Engineer: The surface our minibinder covers is a stretch of strands, with neighboring loops and helices, on the putative pre-16S rRNA nuclease of Chromohalobacter salexigens.

Target: MAEAGQRLVLAFDFGTRRIGVAVGNEMLGSATALAPLPARDGIPDWQQIAALLEEWQPDLLVVGLPLNMDGTESDMSRRARKFGNRLHGRFGKPVEVFDERGSTRAAKRIARDAGHRGNYRDDGVDGIAAQLILESFFADDTFLQRMP

Starting 70-residue binder: MLTEEEEKEAALRALMRLYPFFMKRFKRVMKRLKNWDKLSEEGREIAISNLIQVLRDFKEVFKMFEEVLQ

In silico complex, binder last:
Amino acid sequence: MAEAGQRLVLAFDFGTRRIGVAVGNEMLGSATALAPLPARDGIPDWQQIAALLEEWQPDLLVVGLPLNMDGTESDMSRRARKFGNRLHGRFGKPVEVFDERGSTRAAKRIARDAGHRGNYRDDGVDGIAAQLILESFFADDTFLQRMP
Amino acid sequence: MLTEEEEKEAALRALMRLYPFFMKRFKRVMKRLKNWDKLSEEGREIAISNLIQVLRDFKEVFKMFEEVLQ
Repeated sequence: MAEAGQRLVLAFDFGTRRIGVAVGNEMLGSATALAPLPARDGIPDWQQIAALLEEWQPDLLVVGLPLNMDGTESDMSRRARKFGNRLHGRFGKPVEVFDERGSTRAAKRIARDAGHRGNYRDDGVDGIAAQLILESFFADDTFLQRMP
Repeated sequence: MLTEEEEKEAALRALMRLYPFFMKRFKRVMKRLKNWDKLSEEGREIAISNLIQVLRDFKEVFKMFEEVLQ
């Protein structure tokens, strides 16, 4: 019973000024938003990511792909792929990308509006897109594992 | 094929890996509830949804421990 759906996973909602973060466990199928990482032109403080990996010891990293609605690459999705490649290269952890088109648009609008207008930082609101990416990933992964 | 004891050890190890995730999630939910007056309407809805999900996760973890230990 090698893969009993027990992986702990960190997910990233890539952005050029902030990168949303969530952590989740496949056994429960639920995720929790963590504090977003500040970024400068899409480049985070890699020591903060190293600290997340040390704290959570994830088995897998997931990066959301903000594709255009027609499925083609956007400028942001290309940057997200590059971010995923950098995660793998720097930390040696498995990285998967996940198509965001069906799951995160409304959540990203809510997080953007709330985070840019209020003085209070609410990690739950700021990170809801990453949380939904990861929960959607768990739902798809479970479905694919059951198919012959 | 795993023996019954090997299956119990693997299940227990998986449950112990859940513990830090669960405790951190519970702590974050409680922290947000302590700051209720500062949350937006959307933040309050998310906080309550997260509380409900944490309670469901607790129930599931409790059931898993019960099954392993009997």

Analyst: All structures and binding effects here are predictions, not experimental findings. Each step is compared with the parent sequence, meaning the best design so far.

Engineer: How does the binder fare with Lys24→Glu/Arg32→Lys in helix 1, plus Asp57→Lys in helix 2?

Analyst: The start has no reliable placement on the target, so its contacts are unknown. The variant ranks worse and is also unplaced, leaving the cause unclear.

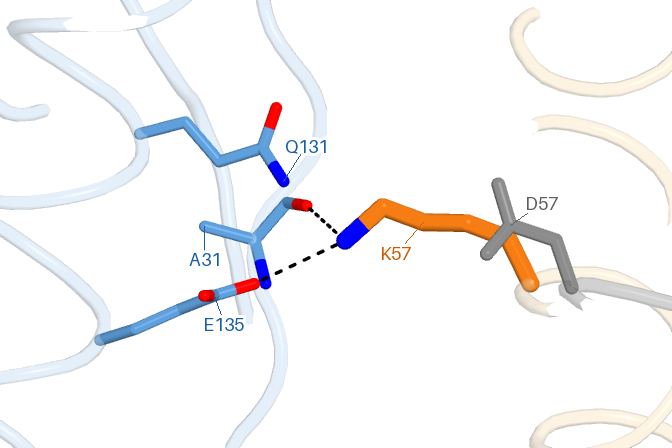
Asp57→Lys, old binder overlaid on the new pose, with the old side chain gray, the new orange, and target Ala31, Gln131 and Glu135 blue. Dashes in these pictures mark polar contacts in a single prediction; only those that persist from model to model count as bonds in the text.

Engineer: And Asp57→Leu alone?

Analyst: Replacing that acid with a hydrophobic side chain gives weaker predicted binding. There are no dependable contacts to explain it.

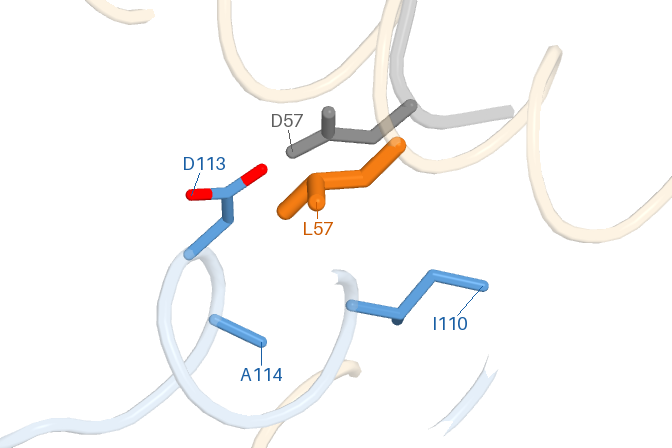
Asp57→Leu near target Ile110, Asp113 and Ala114, old binder overlaid on the new pose.

Engineer: What about Lys24→Arg/Asp57→Ile?

Analyst: This keeps one positive charge and again removes the acid. It ranks worse, still without a settled pose, so the start remains the parent sequence.

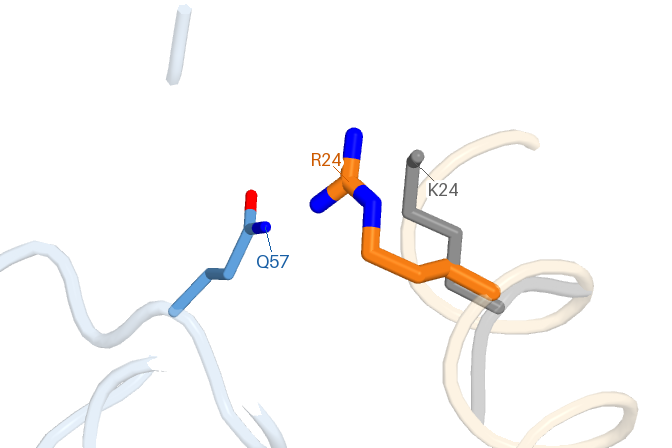
Lys24→Arg near target Gln57, old binder overlaid on the new pose.

Engineer: What does Arg28→Tyr do in helix 1?

Analyst: Arg28 has no known partners. Predicted binding is much stronger, and this becomes the parent sequence. The binder now docks, with Tyr28 against target Leu34 and Asp122, hydrogen-bonding to Asp122 and the Ala35 backbone. A rigid ring with a polar tip probably suits this mixed surface.

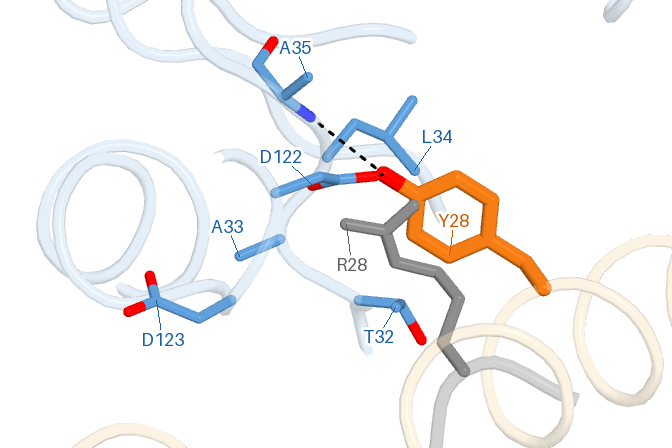
Arg28→Tyr with target Leu34, Ala35 and Asp122.

Engineer: And Phe21→Asp, on the same helix?

Analyst: Phe21 lies against target Leu8, Val23, Gly24, Asn25 and Trp56. The variant is a far poorer predicted binder. Its placement becomes uncertain, suggesting that this parent sequence depends on the ring's packing.

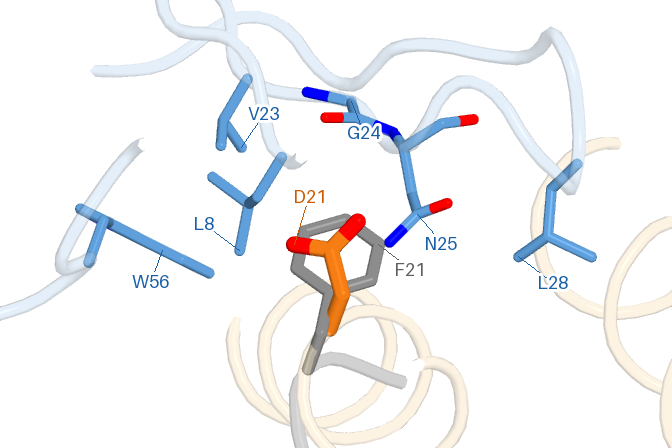
Phe21→Asp overlaid on the earlier pose, with target Leu8, Val23 and Trp56.

Engineer: How about Arg17→Lys/Ala47→Thr?

Analyst: Arg17 in helix 1 grazes target Ala2 and Gln6, while Ala47 in helix 2 has no consistent partner. The pair ranks far worse and loses reliable docking, which those sparse contacts do not explain.

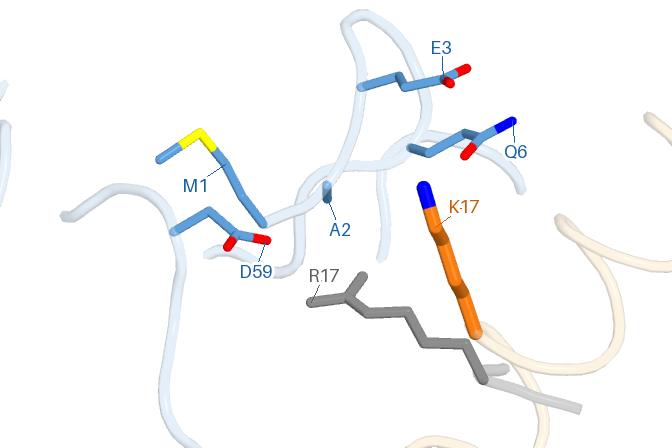
Arg17→Lys with target Ala2, Gln6 and Asp59.

Engineer: What happens with Asp57→Leu in this parent sequence?

Analyst: Asp57 touches target Leu28 and hydrogen-bonds to Ser30. Predicted binding is much weaker, with no clear pose. Leucine cannot make that hydrogen bond, which may be the cost.

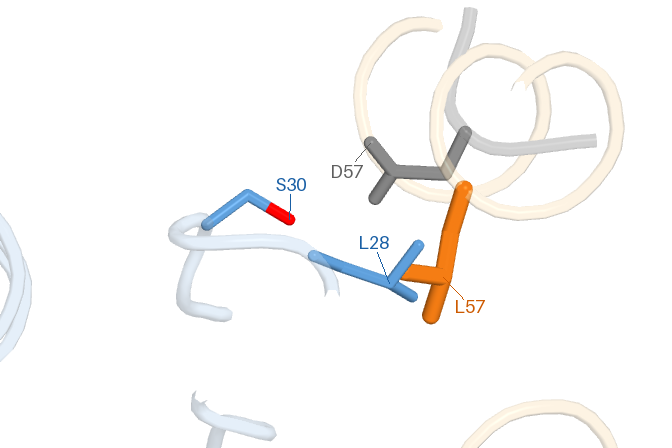
Asp57→Leu overlaid on the earlier pose, with target Leu28 and Ser30.

Engineer: And Arg25→Glu/Asn50→Gln?

Analyst: Arg25 in helix 1 hydrogen-bonds to target Ser30 and touches Thr32; Asn50 in helix 2 brushes target Thr32 and Gln131. The pair is predicted to bind better and is kept. Glu25 hydrogen-bonds to Thr32, and Gln50 to Gln131, perhaps through its longer reach. This step alone cannot apportion the credit.

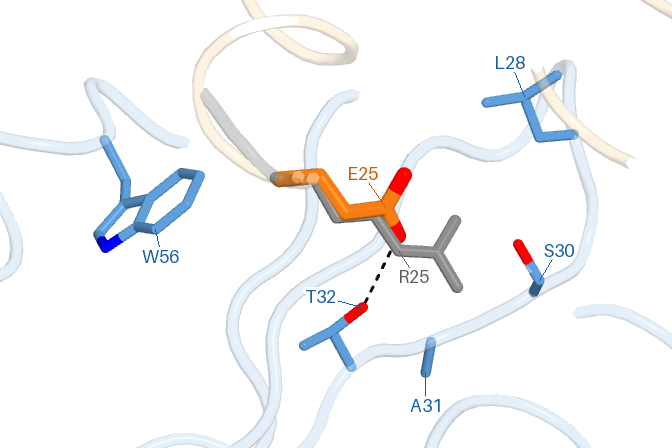
Arg25→Glu with target Ser30, Thr32 and Trp56.

Engineer: What about reverting with Glu25→Arg while keeping Gln50?

Analyst: Glu25 both touches and bonds to target Thr32. The reversal ranks far worse. Arginine regains the Ser30 bond, but binder Tyr28 loses its hydrogen bond to target Asp122, and binder Arg32 loses its Asp122 salt bridge and its bond to the target's Ala33 backbone. Glu25 therefore matters in this background, possibly by seating the helix favorably.

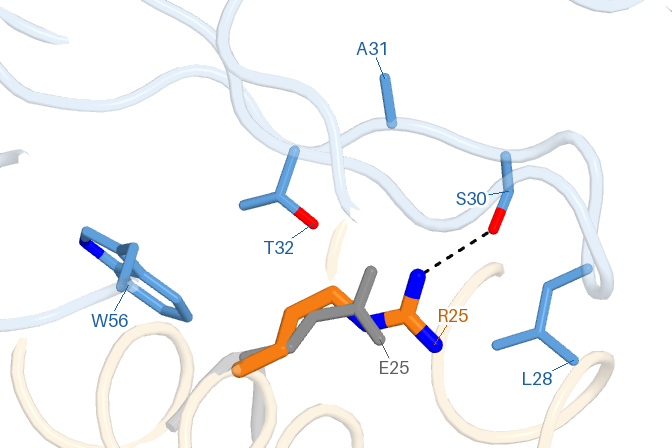
Glu25→Arg with target Ser30, Thr32 and Trp56.

Engineer: How does Tyr28→Trp fare?

Analyst: Tyr28 contacts target Leu34 and bonds to Asp122 and the Ala35 backbone. Tryptophan is predicted to bind worse. It rests on Leu34 and Ala35 and bonds to the Ala33 backbone, but neither it nor binder Arg32 now bonds to Asp122. The larger ring, lacking a hydroxyl, probably disturbs that network.

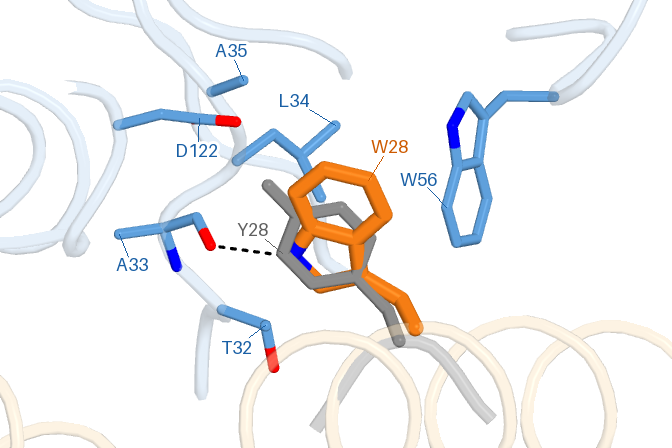
Tyr28→Trp with target Ala33, Leu34, Ala35 and Asp122.

Engineer: And Phe21→Asp in the current parent sequence?

Analyst: Phe21 covers the same target patch as before, plus Leu28. This time predicted binding is stronger, and the substitution carries forward. Asp21 touches target Leu8 and hydrogen-bonds to Asn25. Binder Phe22 now reaches target Leu28, and binder Glu25 reaches Val23 and Trp56. With Glu25 and Gln50 present, neighbors apparently take over the ring's packing.

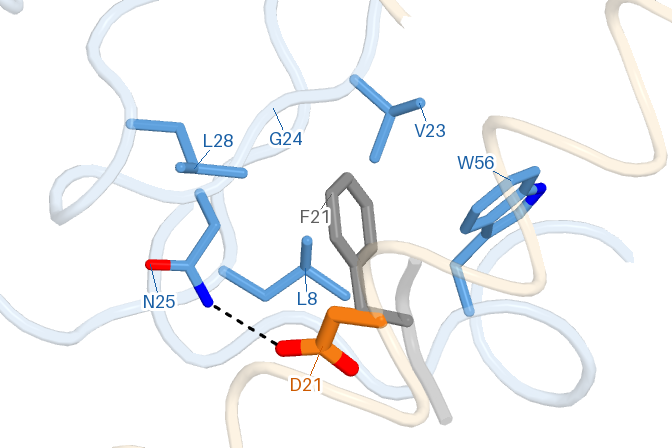
Phe21→Asp with target Leu8, Val23, Asn25 and Trp56.

Engineer: What of Leu15→Val/Gly43→Ile?

Analyst: Leu15 in helix 1 skims target Met27, and Gly43 in helix 2 skims Asp123 and Val125. The result is a much poorer predicted binder. Val15 has no stable contact, though Ile43 meets Val125 and binder Met64 meets Met27. Binder Phe22 and Leu39 lose packing, and Tyr28 loses its Asp122 bond. Added bulk may shift the binder, but neither substitution is isolated.

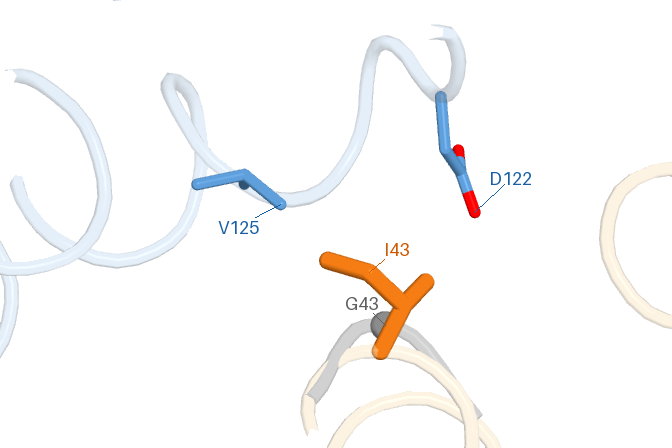
Gly43→Ile near target Asp122 and Val125, old binder overlaid on the new pose.

Engineer: And Arg17→Lys/Glu25→Arg/Ile46→Tyr?

Analyst: Arg17 forms a salt bridge with target Asp59, and Glu25 contacts Val23, Thr32 and Trp56. Ile46, in helix 2, lies on target Gly124, Val125 and Ile128. The trio ranks better and becomes the parent sequence.

Lys17 keeps the bridge, and Arg25 hydrogen-bonds to target Asn25, Ser30 and Thr32. Tyr46 bonds to the Ala33 backbone and to Gln131, which loses its bond to binder Gln50. This wider network may outweigh binder Asp21 now sitting near the like-charged Asp59. No single substitution can claim the gain, but arginine at 25 is evidently acceptable in this company.

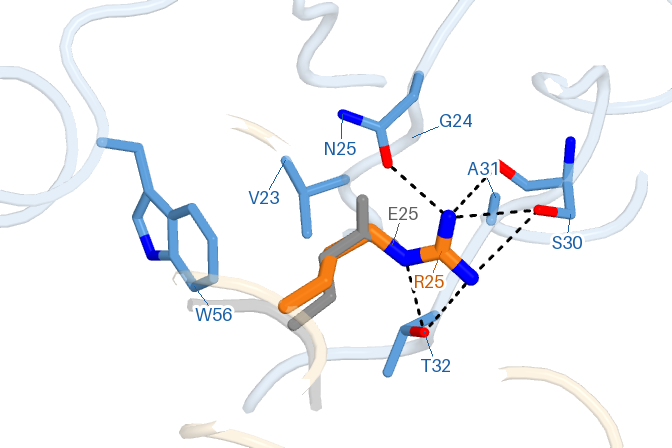
Glu25→Arg with target Asn25, Ser30, Thr32 and Trp56.

Engineer: What happens with Ala14→Gly/Leu18→Phe/Arg32→Gly in helix 1?

Analyst: Ala14 touches target Gln6 and Met27; Leu18 touches target Asn25, Met27 and Leu28; Arg32 engages target Ala33, Asp122 and Asp123. Predicted binding is far weaker, and the pose becomes unreliable. Glycines may loosen the helix, phenylalanine may crowd its site, and the Asp122 salt bridge is gone, but these causes cannot be separated.

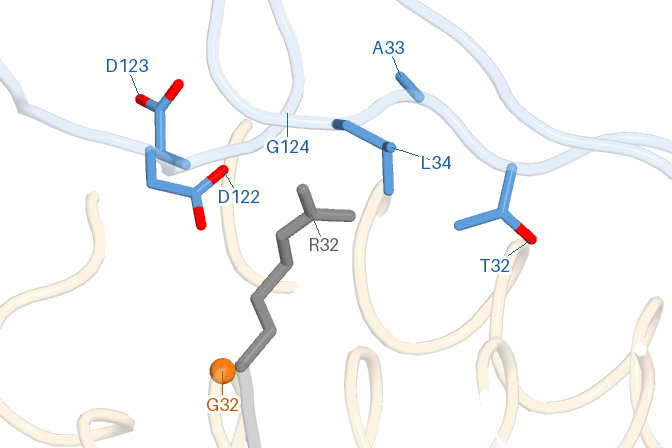
Arg32→Gly overlaid on the earlier pose, with target Ala33, Asp122 and Asp123.

Engineer: How about Ala14→Ile/Lys24→Arg?

Analyst: Ala14 sits against target Gln6 and Met27, while Lys24 lies on target Trp56 and bonds to its backbone. The pair ranks far worse. Ile14 retains only Met27, and Arg24 keeps lysine's contacts. Binder Asp21 gains a bond to target Asn25, but binder Arg25 loses its bonds to Asn25 and the Ser30 backbone. Larger side chains perhaps nudge the helix.

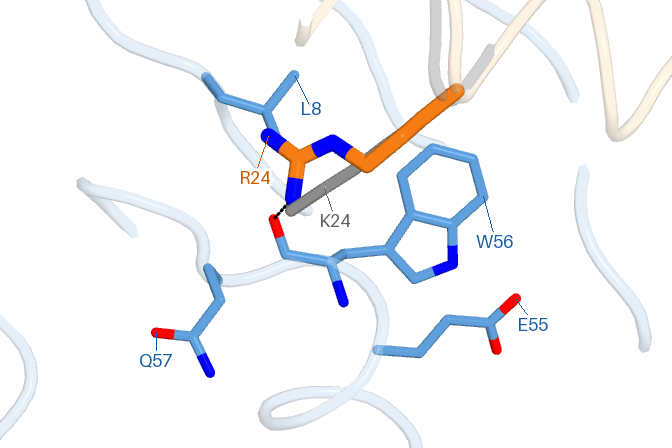
Lys24→Arg with target Glu55, Trp56 and Gln57.

Engineer: And Glu60→Asp in helix 2?

Analyst: Glu60 rests against target Leu28. The variant is predicted to bind much worse and cannot be placed reliably. The charge is unchanged, so shorter reach or aspartate's lower helix propensity may be responsible.

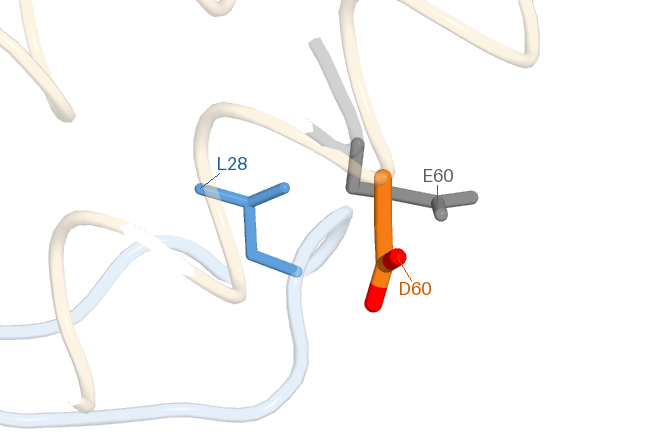
Glu60→Asp overlaid on the earlier pose, with target Leu28.

Engineer: Which design ranks best overall?

Analyst: The one carrying Arg17→Lys/Phe21→Asp/Arg28→Tyr/Ile46→Tyr/Asn50→Gln. It is a far better predicted binder than the start, with a confidently modelled interface.

Its sequence: MLTEEEEKEAALRALMKLYPDFMKRFKYVMKRLKNWDKLSEEGREYAISQLIQVLRDFKEVFKMFEEVLQ

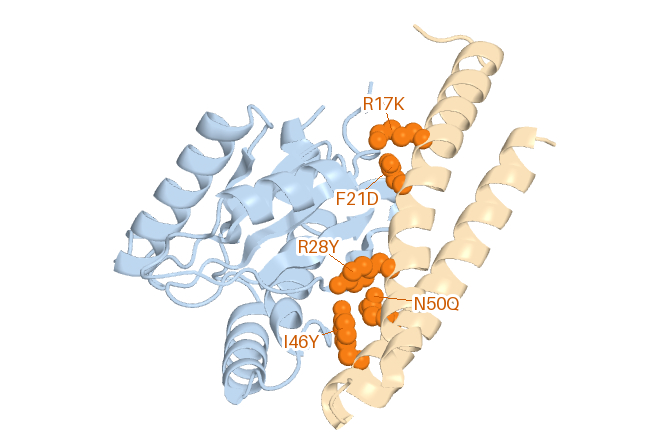
The final complex, target pale blue and binder pale orange, with side chains that differ from the start as orange spheres.

Engineer: What does this target want from a binder?

Analyst: On helix 1, the predictions favor tyrosine at 28, packing and hydrogen-bonding beside target Leu34 and Ala35, with binder Arg32 pairing with target Asp122. Small Ala14 and hydrophobic Leu18 and Phe22 cover target Met27 and Leu28. Positions 21 and 25 depend on their neighbors; the best design uses aspartate and an extensively hydrogen-bonded arginine.

On helix 2, they favor Asp57 bonding to target Ser30 and Glu60 reaching target Leu28. Binder Tyr46 and Gln50 add hydrogen bonds, though their support comes only from combined substitutions.

The predictions argue against arginine or tryptophan at 28, leucine at 57 and a shorter acid at 60. Less certainly, they disfavor combinations that add bulk at 14 or 43 or put glycines into helix 1.